# Fitting a minibinder to a sporulation protein from Ammonifex

The target is the Stage 0 sporulation protein A homolog from Ammonifex, or possibly one domain of it: MSYVLVIDDEPLVRLVVREALSASGWRVAEAAGGEEAWELISQERPDLVLLDLRCSGGEELLARLRGKVPVVVMTGDEEAAQGLGVEVLLKPFDLDKLRKLVRSKLSGI

The starting binder has 69 residues: MSREEREERVKELMEEMDKISEEFYKYIKSKDSSEFLKHGSKGLAKEIRRYLKYIEQLYKLIEEILSED

Here is the predicted structure of the unmutated complex.
């Protein structure tokens, strides 16, 4: 069973992601920031990370995960994600866009 | 998942949504006029529209959970 970690300091965003992806049969863990996320990653490596760079420690975490764990950056500011070389999920998003993107990243296509 | 289990999950989800909605209302209510003018009404309206979009998505999830056979 695929394991997705969502990292966002907004409880509403985490709730949407958790419920949408759990309904698709994927296991989901949550963290509010990079320190909590690193602890979870160290315990069990996720198959995909959804990361809001504006959370505490988000940019440092992205740097540590690059090339090791697939990461999608969640942002309401498309410009802030320019040049990072990672796929972006623009906020706000709907269920279909979220699920489609995650399914694509987990399948490795 | 039984009908009873689905209904209990929806009840729990709605309780979580209620808690988040209370905090969002407090946040919006806490905005004073000087902060509002500084950032403009467009910014606050954008925050509210984002919130409403996510709430709408959660209600769609509730419909999915309740419609399973």
């Amino acid at each position: 069973m695929s394991y997705v970690l969502v990292i966002d300091d907004e409880p509403l965003v985490r709730l949407v992601v958790r419920e949408a992806l759990s309904a698709s049969g994927w296991r989901v863990a949550e963290a509010a920031g990079g320190e909590e996320a690193w602890e979870l990653i160290s315990q069990e490596r996720p198959d995909l990370v959804l990361l809001d760079l504006r959370c505490s420690g988000g940019e440092e975490l992205l740097a540590r995960l690059r090339g090791k764990v697939p990461v999608v950056v969640m942002t309401g500011d498309e410009e802030a994600a320019q040049g990072l070389g990672v796929e972006v999920l623009l906020k706000p998003f709907d269920l279909d866009k979220l699920r489609k993107l995650v399914r694509s990243k987990l399948s490795g296509i | 998942m039984s009908r009873e289990e689905r209904e209990e999950r929806v009840k729990e989800l709605m309780e979580e949504m209620d808690k988040i909605s209370e905090e969002f209302y407090k946040y919006i209510k806490s905005k004073d006029s000087s902060e509002f003018l500084k950032h403009g009404s467009k910014g606050l309206a954008k925050e509210i529209r984002r919130y409403l979009k996510y709430i709408e998505q959660l209600y769609k999830l509730i419909e999915e959970i309740l419609s399973e056979d």

The target's site is a hydrophobic patch formed by helical Pro11, Leu12, Val13, Leu15, Val16, Ala20 and Leu95, plus loop residues Pro92 and Phe93. Around it lie the target's charged Glu10, Arg18, Glu19, Lys91, Asp94 and Arg99. The binder meets this surface with two helices.

All structures here are predicted, and every binding outcome is computed from them rather than measured. Each variant mutates the reference, the best design so far, and is compared with it. Residues belong to the binder unless assigned to the target.

## Helix 2 and the hydrophobic patch

With phenylalanine in place of Tyr51, aspartate in place of Leu58, phenylalanine in place of Lys60 and methionine in place of Leu61, predicted affinity falls sharply. No reliable complex emerges. Leu58 normally rests against target Leu15 and Val16, where burying a charge is probably costly.

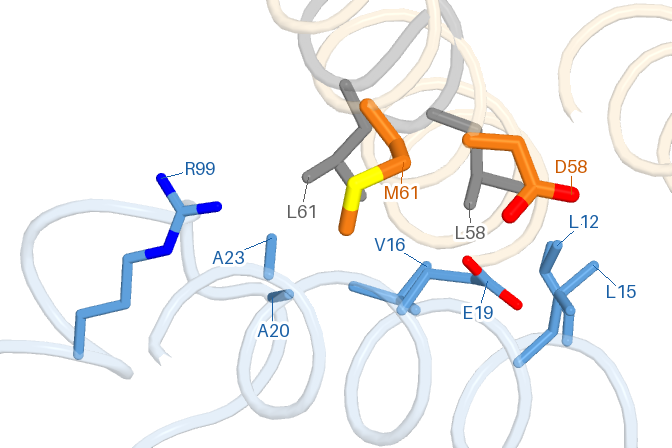
Met61 and Asp58, overlaid on the reference pose near target Leu15, Val16 and Glu19, with old side chains gray, new ones orange and target residues blue. Throughout, dashed lines are the polar contacts of just the one model drawn; the discussion ignores those that don't recur across predictions.

Carrying tyrosine in place of Lys53, phenylalanine in place of Leu58, methionine in place of Leu61 and asparagine in place of Glu64, the binder is expected to attach less firmly. Phe58 keeps target Leu15 but loses Val16, and neutral Asn64 gives up the salt bridge to target Arg99. Either loss could matter.

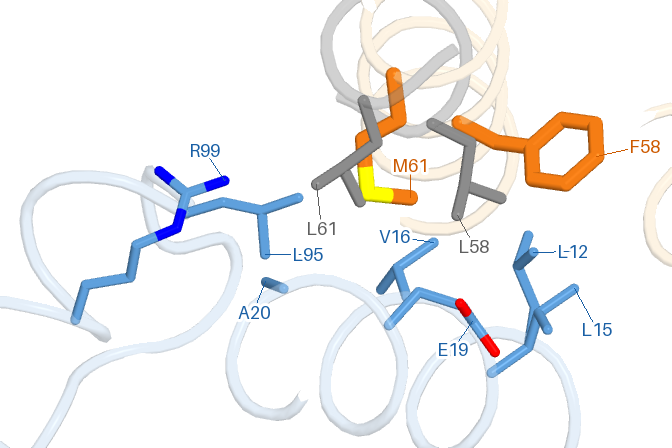
Met61 and Phe58 beside target Leu15, Val16 and Leu95.

Tyrosine in place of Glu16, methionine in place of Gln57, phenylalanine in place of Leu58 and tyrosine in place of Lys60 give a far worse prediction than the reference. The binder's placement becomes uncertain, perhaps because the added rings crowd the surface around target Leu15 and Leu95.

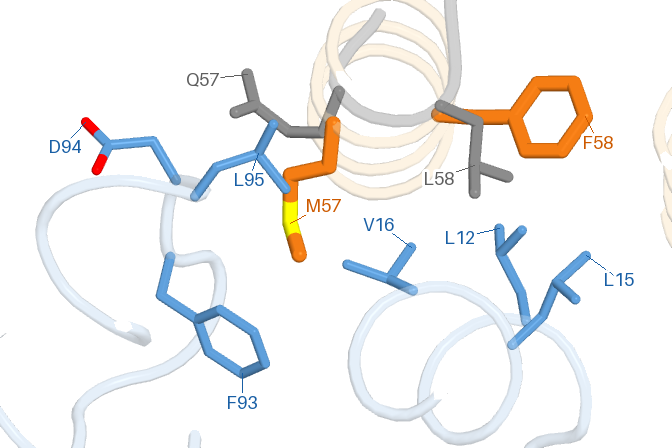
Met57 and Phe58, overlaid on the reference pose near target Val16, Asp94 and Leu95.

## Helix 1 and the charged rim

A variant with valine in place of Leu13, methionine in place of Glu16, and alanine in place of both Glu22 and Gln57 may well bind more tightly, by prediction. Glu16 paired with target Arg18 but sat near the target's like-charged Glu19. Met16 instead lies across target Pro11, Leu12 and Leu15, a plausible home for a flexible nonpolar chain, while Glu12 takes over the salt bridge.

Val13 and Ala57 touch less of the target than their predecessors, and Ala22 makes no lasting contact. No mutation can be credited alone, and all four enter the new reference.

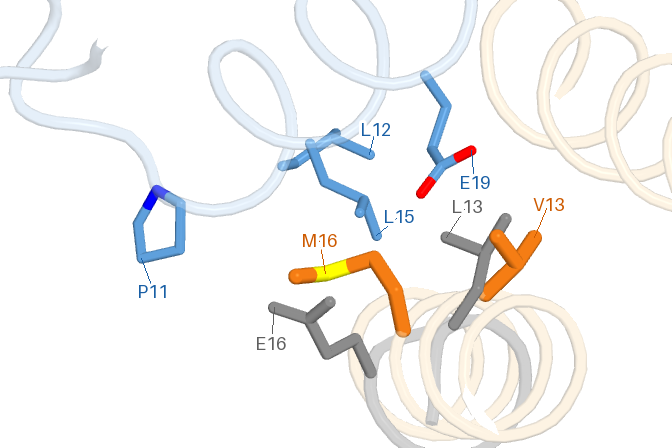
Met16 and Val13 near target Pro11, Leu12, Leu15 and Glu19, with the old binder overlaid on the new pose.

With lysine in place of Arg9, serine in place of Glu12, glutamate in place of Arg50 and arginine in place of Lys53, computed affinity drops steeply. No dependable arrangement is found. All four original residues formed salt bridges, and Glu50 might repel Arg50's former partner, target Glu10.

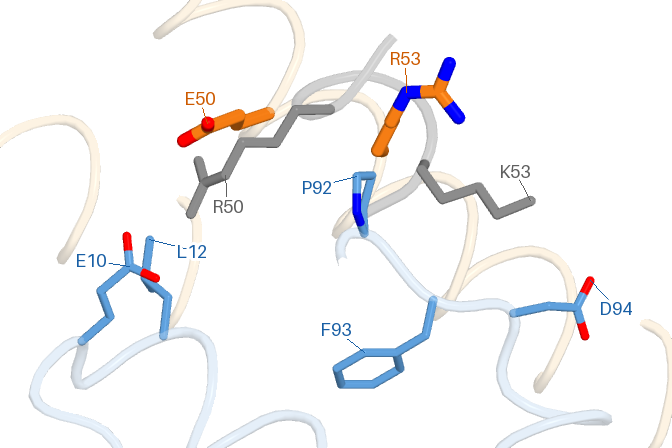
Arg53 and Glu50 near target Glu10, Pro92 and Asp94.

## Around the target's Leu12 and Pro92

Given leucine in place of both Ile20 and Tyr54, glycine in place of Leu61 and aspartate in place of Glu64, the binder is predicted to hold far less firmly. Its position is unresolved. Tyr54 covered target Leu12 and Pro92, and Leu61 covered target Glu19, Ala20 and Leu95, so shrinking both probably leaves gaps.

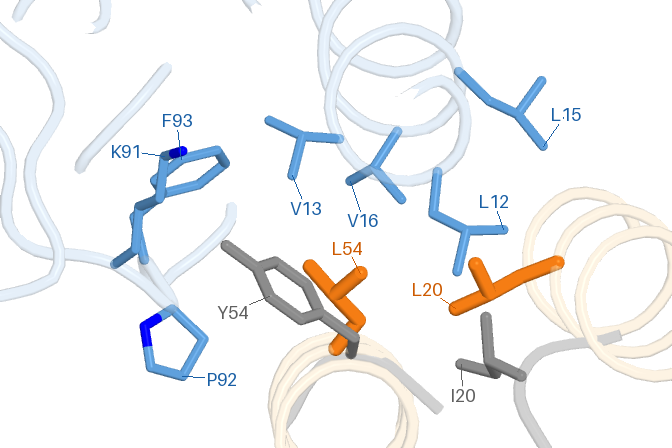
Leu54 and Leu20 near target Leu12, Leu15 and Pro92.

Glutamine in place of Lys46, isoleucine in place of Lys53, phenylalanine in place of Tyr54 and proline in place of Ala57 make modelled binding much worse. There is no trustworthy complex to inspect, but proline is a natural suspect, since it could distort helix 2 where Ala57 meets target Leu95.

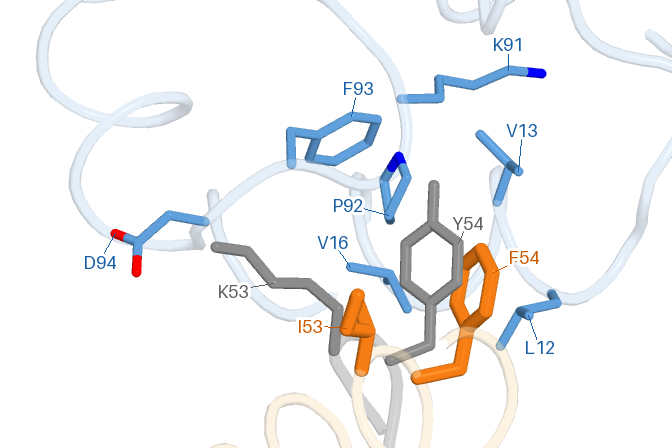
Phe54 and Ile53 near target Leu12, Pro92 and Phe93.

A variant with isoleucine in place of both Val13 and Leu58, lysine in place of Arg49 and aspartate in place of Tyr54 is expected to bind far less tightly. It finds no clear seat. A short, charged aspartate seems a poor substitute for the ring against target Leu12 and Pro92.

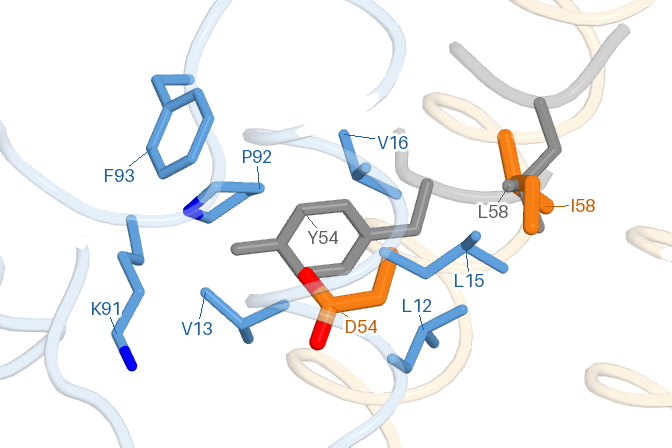
Asp54 and Ile58 near target Leu12, Val16 and Pro92.

## Salt bridges and neighboring leucines

With valine in place of Glu12, glutamate in place of Lys53, glycine in place of Ala57 and lysine in place of Ile65, predicted affinity plunges. The new contacts are uncertain. Lys53 paired with target Asp94, which glutamate would probably repel, and glycine may loosen the helix.

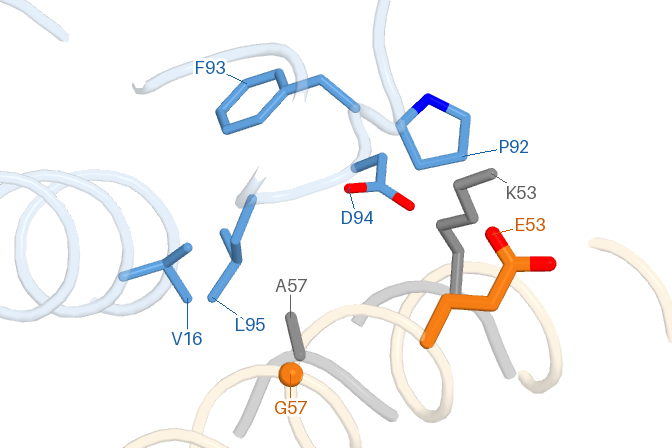
Glu53 and Gly57 near target Pro92, Asp94 and Leu95.

Carrying tyrosine in place of Arg9, methionine in place of Glu12, arginine in place of Lys53 and phenylalanine in place of Leu61, the binder is modelled as attaching much less firmly. No convincing fit appears. Tyr9 and Met12 cannot keep the salt bridges to target Glu19 and Arg18, and Phe61 may be too bulky beside target Ala20.

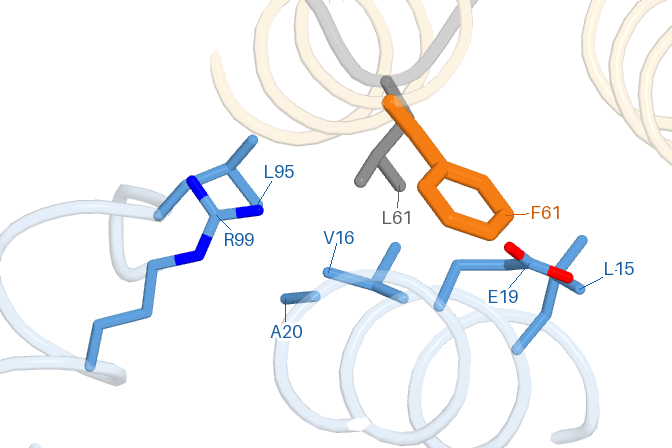
Phe61, overlaid on the reference pose near target Glu19, Ala20 and Leu95.

Tryptophan in place of Glu12, histidine in place of Lys46, valine in place of Arg50 and alanine in place of Leu58 yield a far poorer prediction than the reference. The complex is ill defined. Plausible causes include losing the charges that paired with target Arg18 and Glu10, and uncovering target Leu12 and Val16.

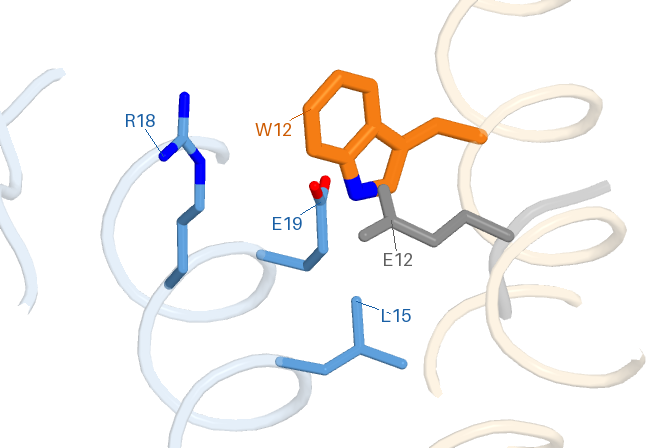
Trp12 near target Leu15, Arg18 and Glu19.

## Between the target's helix and loop

A variant with leucine in place of Phe24, valine in place of Lys53, tryptophan in place of Tyr54 and glutamate in place of Lys60 is predicted to bind about as tightly as the reference. Trp54 keeps tyrosine's contacts and adds target Val13, Val16, Lys91 and Phe93. However, the salt bridges to target Asp94 and Glu10 disappear, possibly offsetting that gain. The reference stays.

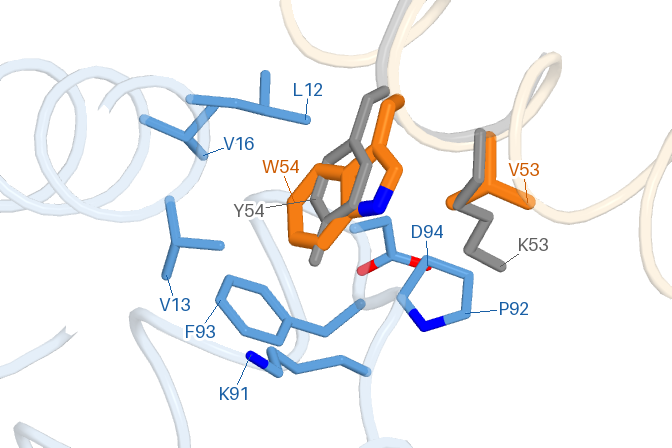
Trp54 and Val53 beside target Leu12, Val16, Pro92 and Phe93.

With lysine in place of both Arg9 and Arg49, glutamine in place of Glu12 and isoleucine in place of Leu58, computed affinity decreases greatly. Gln12 hydrogen-bonds to target Glu19, but helix 1 loses its salt bridges and Met16 leaves target Pro11, Leu12 and Leu15. Those bridges may help hold the methionine on the patch.

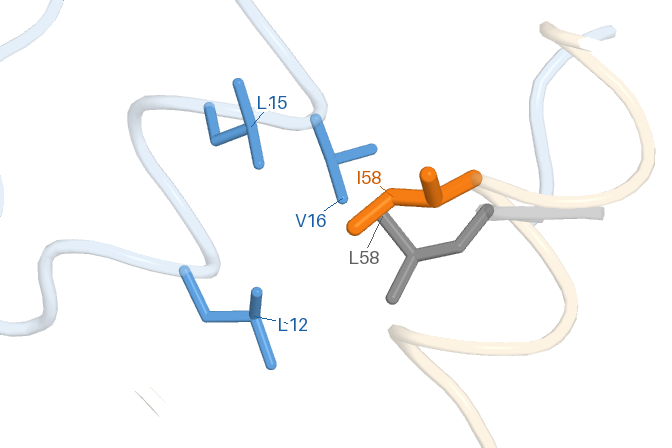
Ile58 beside target Leu12, Leu15 and Val16.

Given glutamine in place of both Lys11 and Leu44, tryptophan in place of Tyr54 and glutamate in place of Ala57, the binder is expected to attach about equally firmly. Trp54 again reaches further, to target Val16 and Phe93. Glu57 hydrogen-bonds to the backbone of target Leu95 but approaches the target's negative Asp94, perhaps cancelling the benefit. None of these mutations is kept.

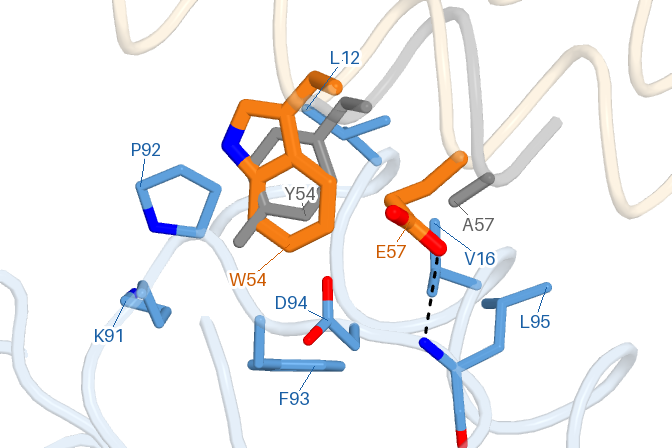
Trp54 and Glu57 beside target Phe93, Asp94 and Leu95.

Alanine in place of both Glu12 and Lys53, glutamine in place of Arg50 and isoleucine in place of Leu58 leave predicted binding far worse. Salt bridges to target Arg18, Asp94 and Glu10 vanish, and Met16 slips off target Pro11 and Leu12, again suggesting that rim charges support the nonpolar contacts.

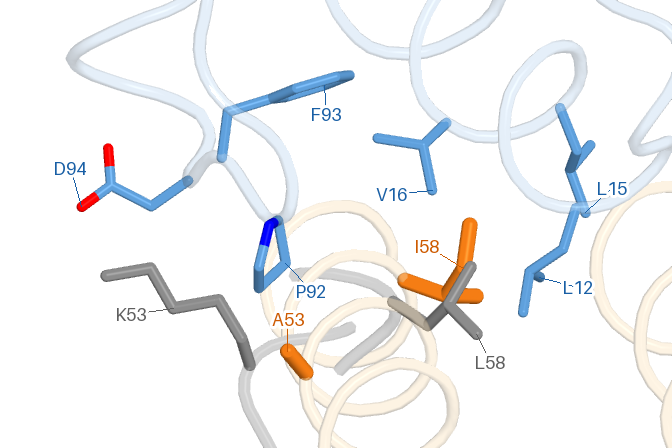
Ala53 and Ile58 near target Leu15, Val16, Pro92 and Asp94.

## From the target's Pro92 to Arg99

A variant with lysine in place of Gly43, tyrosine in place of Arg49, valine in place of Lys53 and glutamine in place of Lys60 may well bind more tightly, as modelled. Tyr49 and Gln60 settle against target Pro92 and Leu95 respectively, which the old side chains only grazed. Val53 lacks lysine's salt bridge but still meets target Pro92, Phe93 and Asp94, while Lys43 makes no lasting contact. Fuller coverage of this stretch may explain the gain, and all four mutations join the reference.

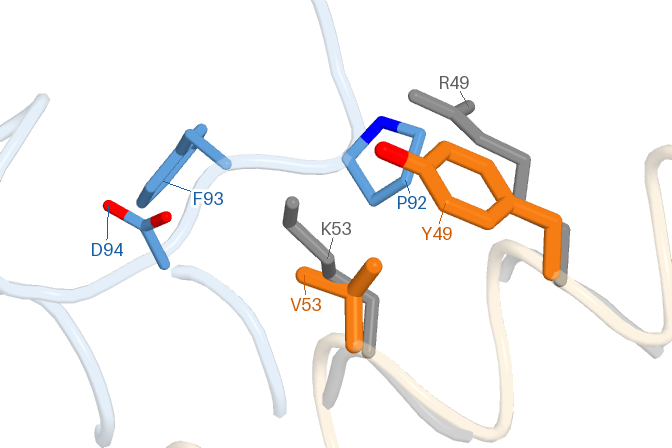
Val53 and Tyr49 beside target Pro92, Phe93 and Asp94.

With arginine in place of both Val13 and Glu64, methionine in place of Ile20 and leucine in place of Gln60, predicted affinity falls heavily. The binder cannot be placed reliably. Arg64 would likely repel target Arg99, with which Glu64 paired.

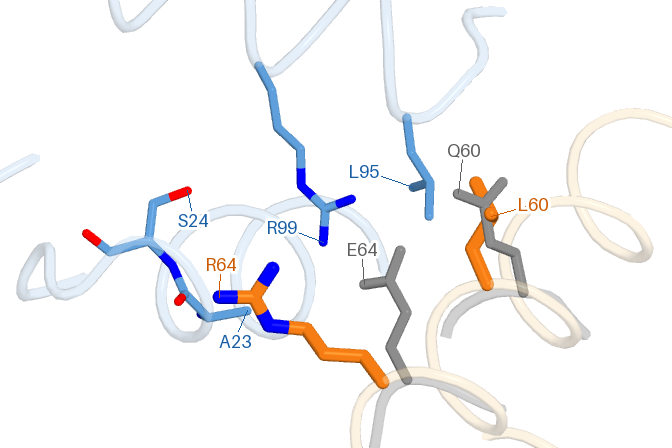
Arg64 and Leu60, overlaid on the reference pose near target Leu95 and Arg99.

Carrying glutamine in place of Glu12, leucine in place of Ile20, glutamate in place of Arg50 and isoleucine in place of Leu61, the binder is expected to hold less firmly. Ile61 keeps leucine's partners and Leu20 adds target Pro11. The likelier costs are the lost bridges to target Arg18 and Glu10, and Met16's retreat from target Pro11 and Leu12.

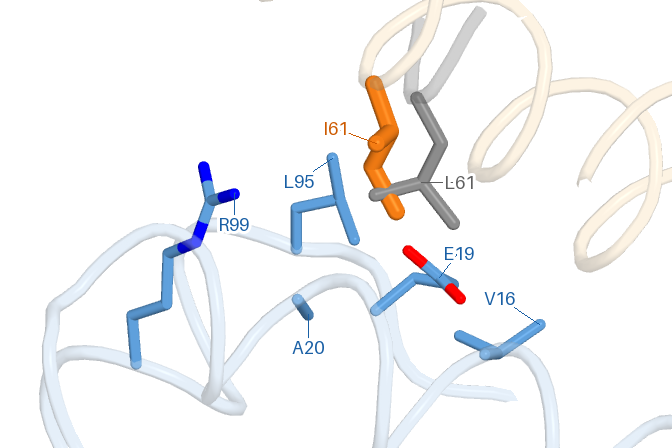
Ile61 beside target Glu19, Ala20 and Leu95.

Isoleucine in place of Val13, valine in place of Ala57, arginine in place of Gln60 and lysine in place of Leu61 make computed binding much worse. No credible complex results. Lys61 would bring a charge against the target's nonpolar Ala20 and Leu95, probably a poor match.

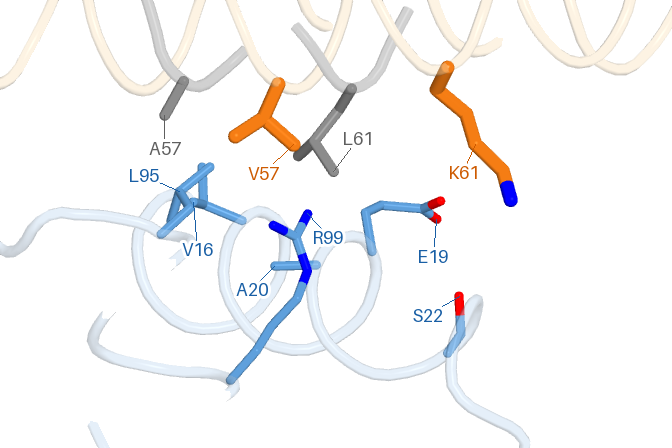
Lys61 and Val57 near target Glu19, Ala20 and Leu95.

## The whole interface

The best design, predicted to bind better than the start, carries Val13, Met16, Ala22, Lys43, Tyr49, Val53, Ala57 and Gln60: MSREEREERVKEVMEMMDKISAEFYKYIKSKDSSEFLKHGSKKLAKEIYRYLVYIEALYQLIEEILSED

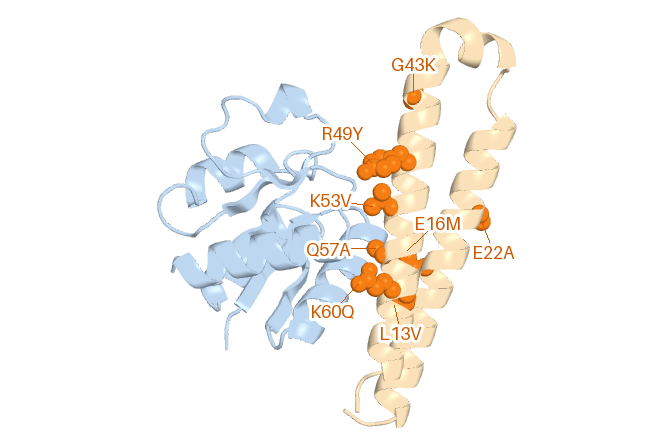
The final complex, with the target pale blue, the binder pale orange and side chains that differ from the start as orange spheres.

Because mutations always come in groups, lessons about single positions are inferences. The predictions favor a nonpolar center: Met16 and Ile20 around target Leu12, Leu58 against target Leu12 and Val16, and Leu61 against target Ala20 and Leu95. Position 54 appears to suit a large aromatic, either tyrosine or tryptophan. Tyr49, Val53, Ala57 and Gln60 extend the coverage from target Pro92 to Leu95.

At the rim, the predictions favor complementary charges, with Arg9, Glu12, Arg50 and Glu64 facing target Glu19, Arg18, Glu10 and Arg99 respectively. Every variant replacing Glu12 fares worse, whereas the bridge to target Asp94 seems dispensable, and one variant loses the bridge to target Glu10 at no net cost. The predictions argue against charged or tiny side chains at positions 54, 58 and 61, proline or glycine along the binding face of helix 2, and reversing rim charges or removing several at once.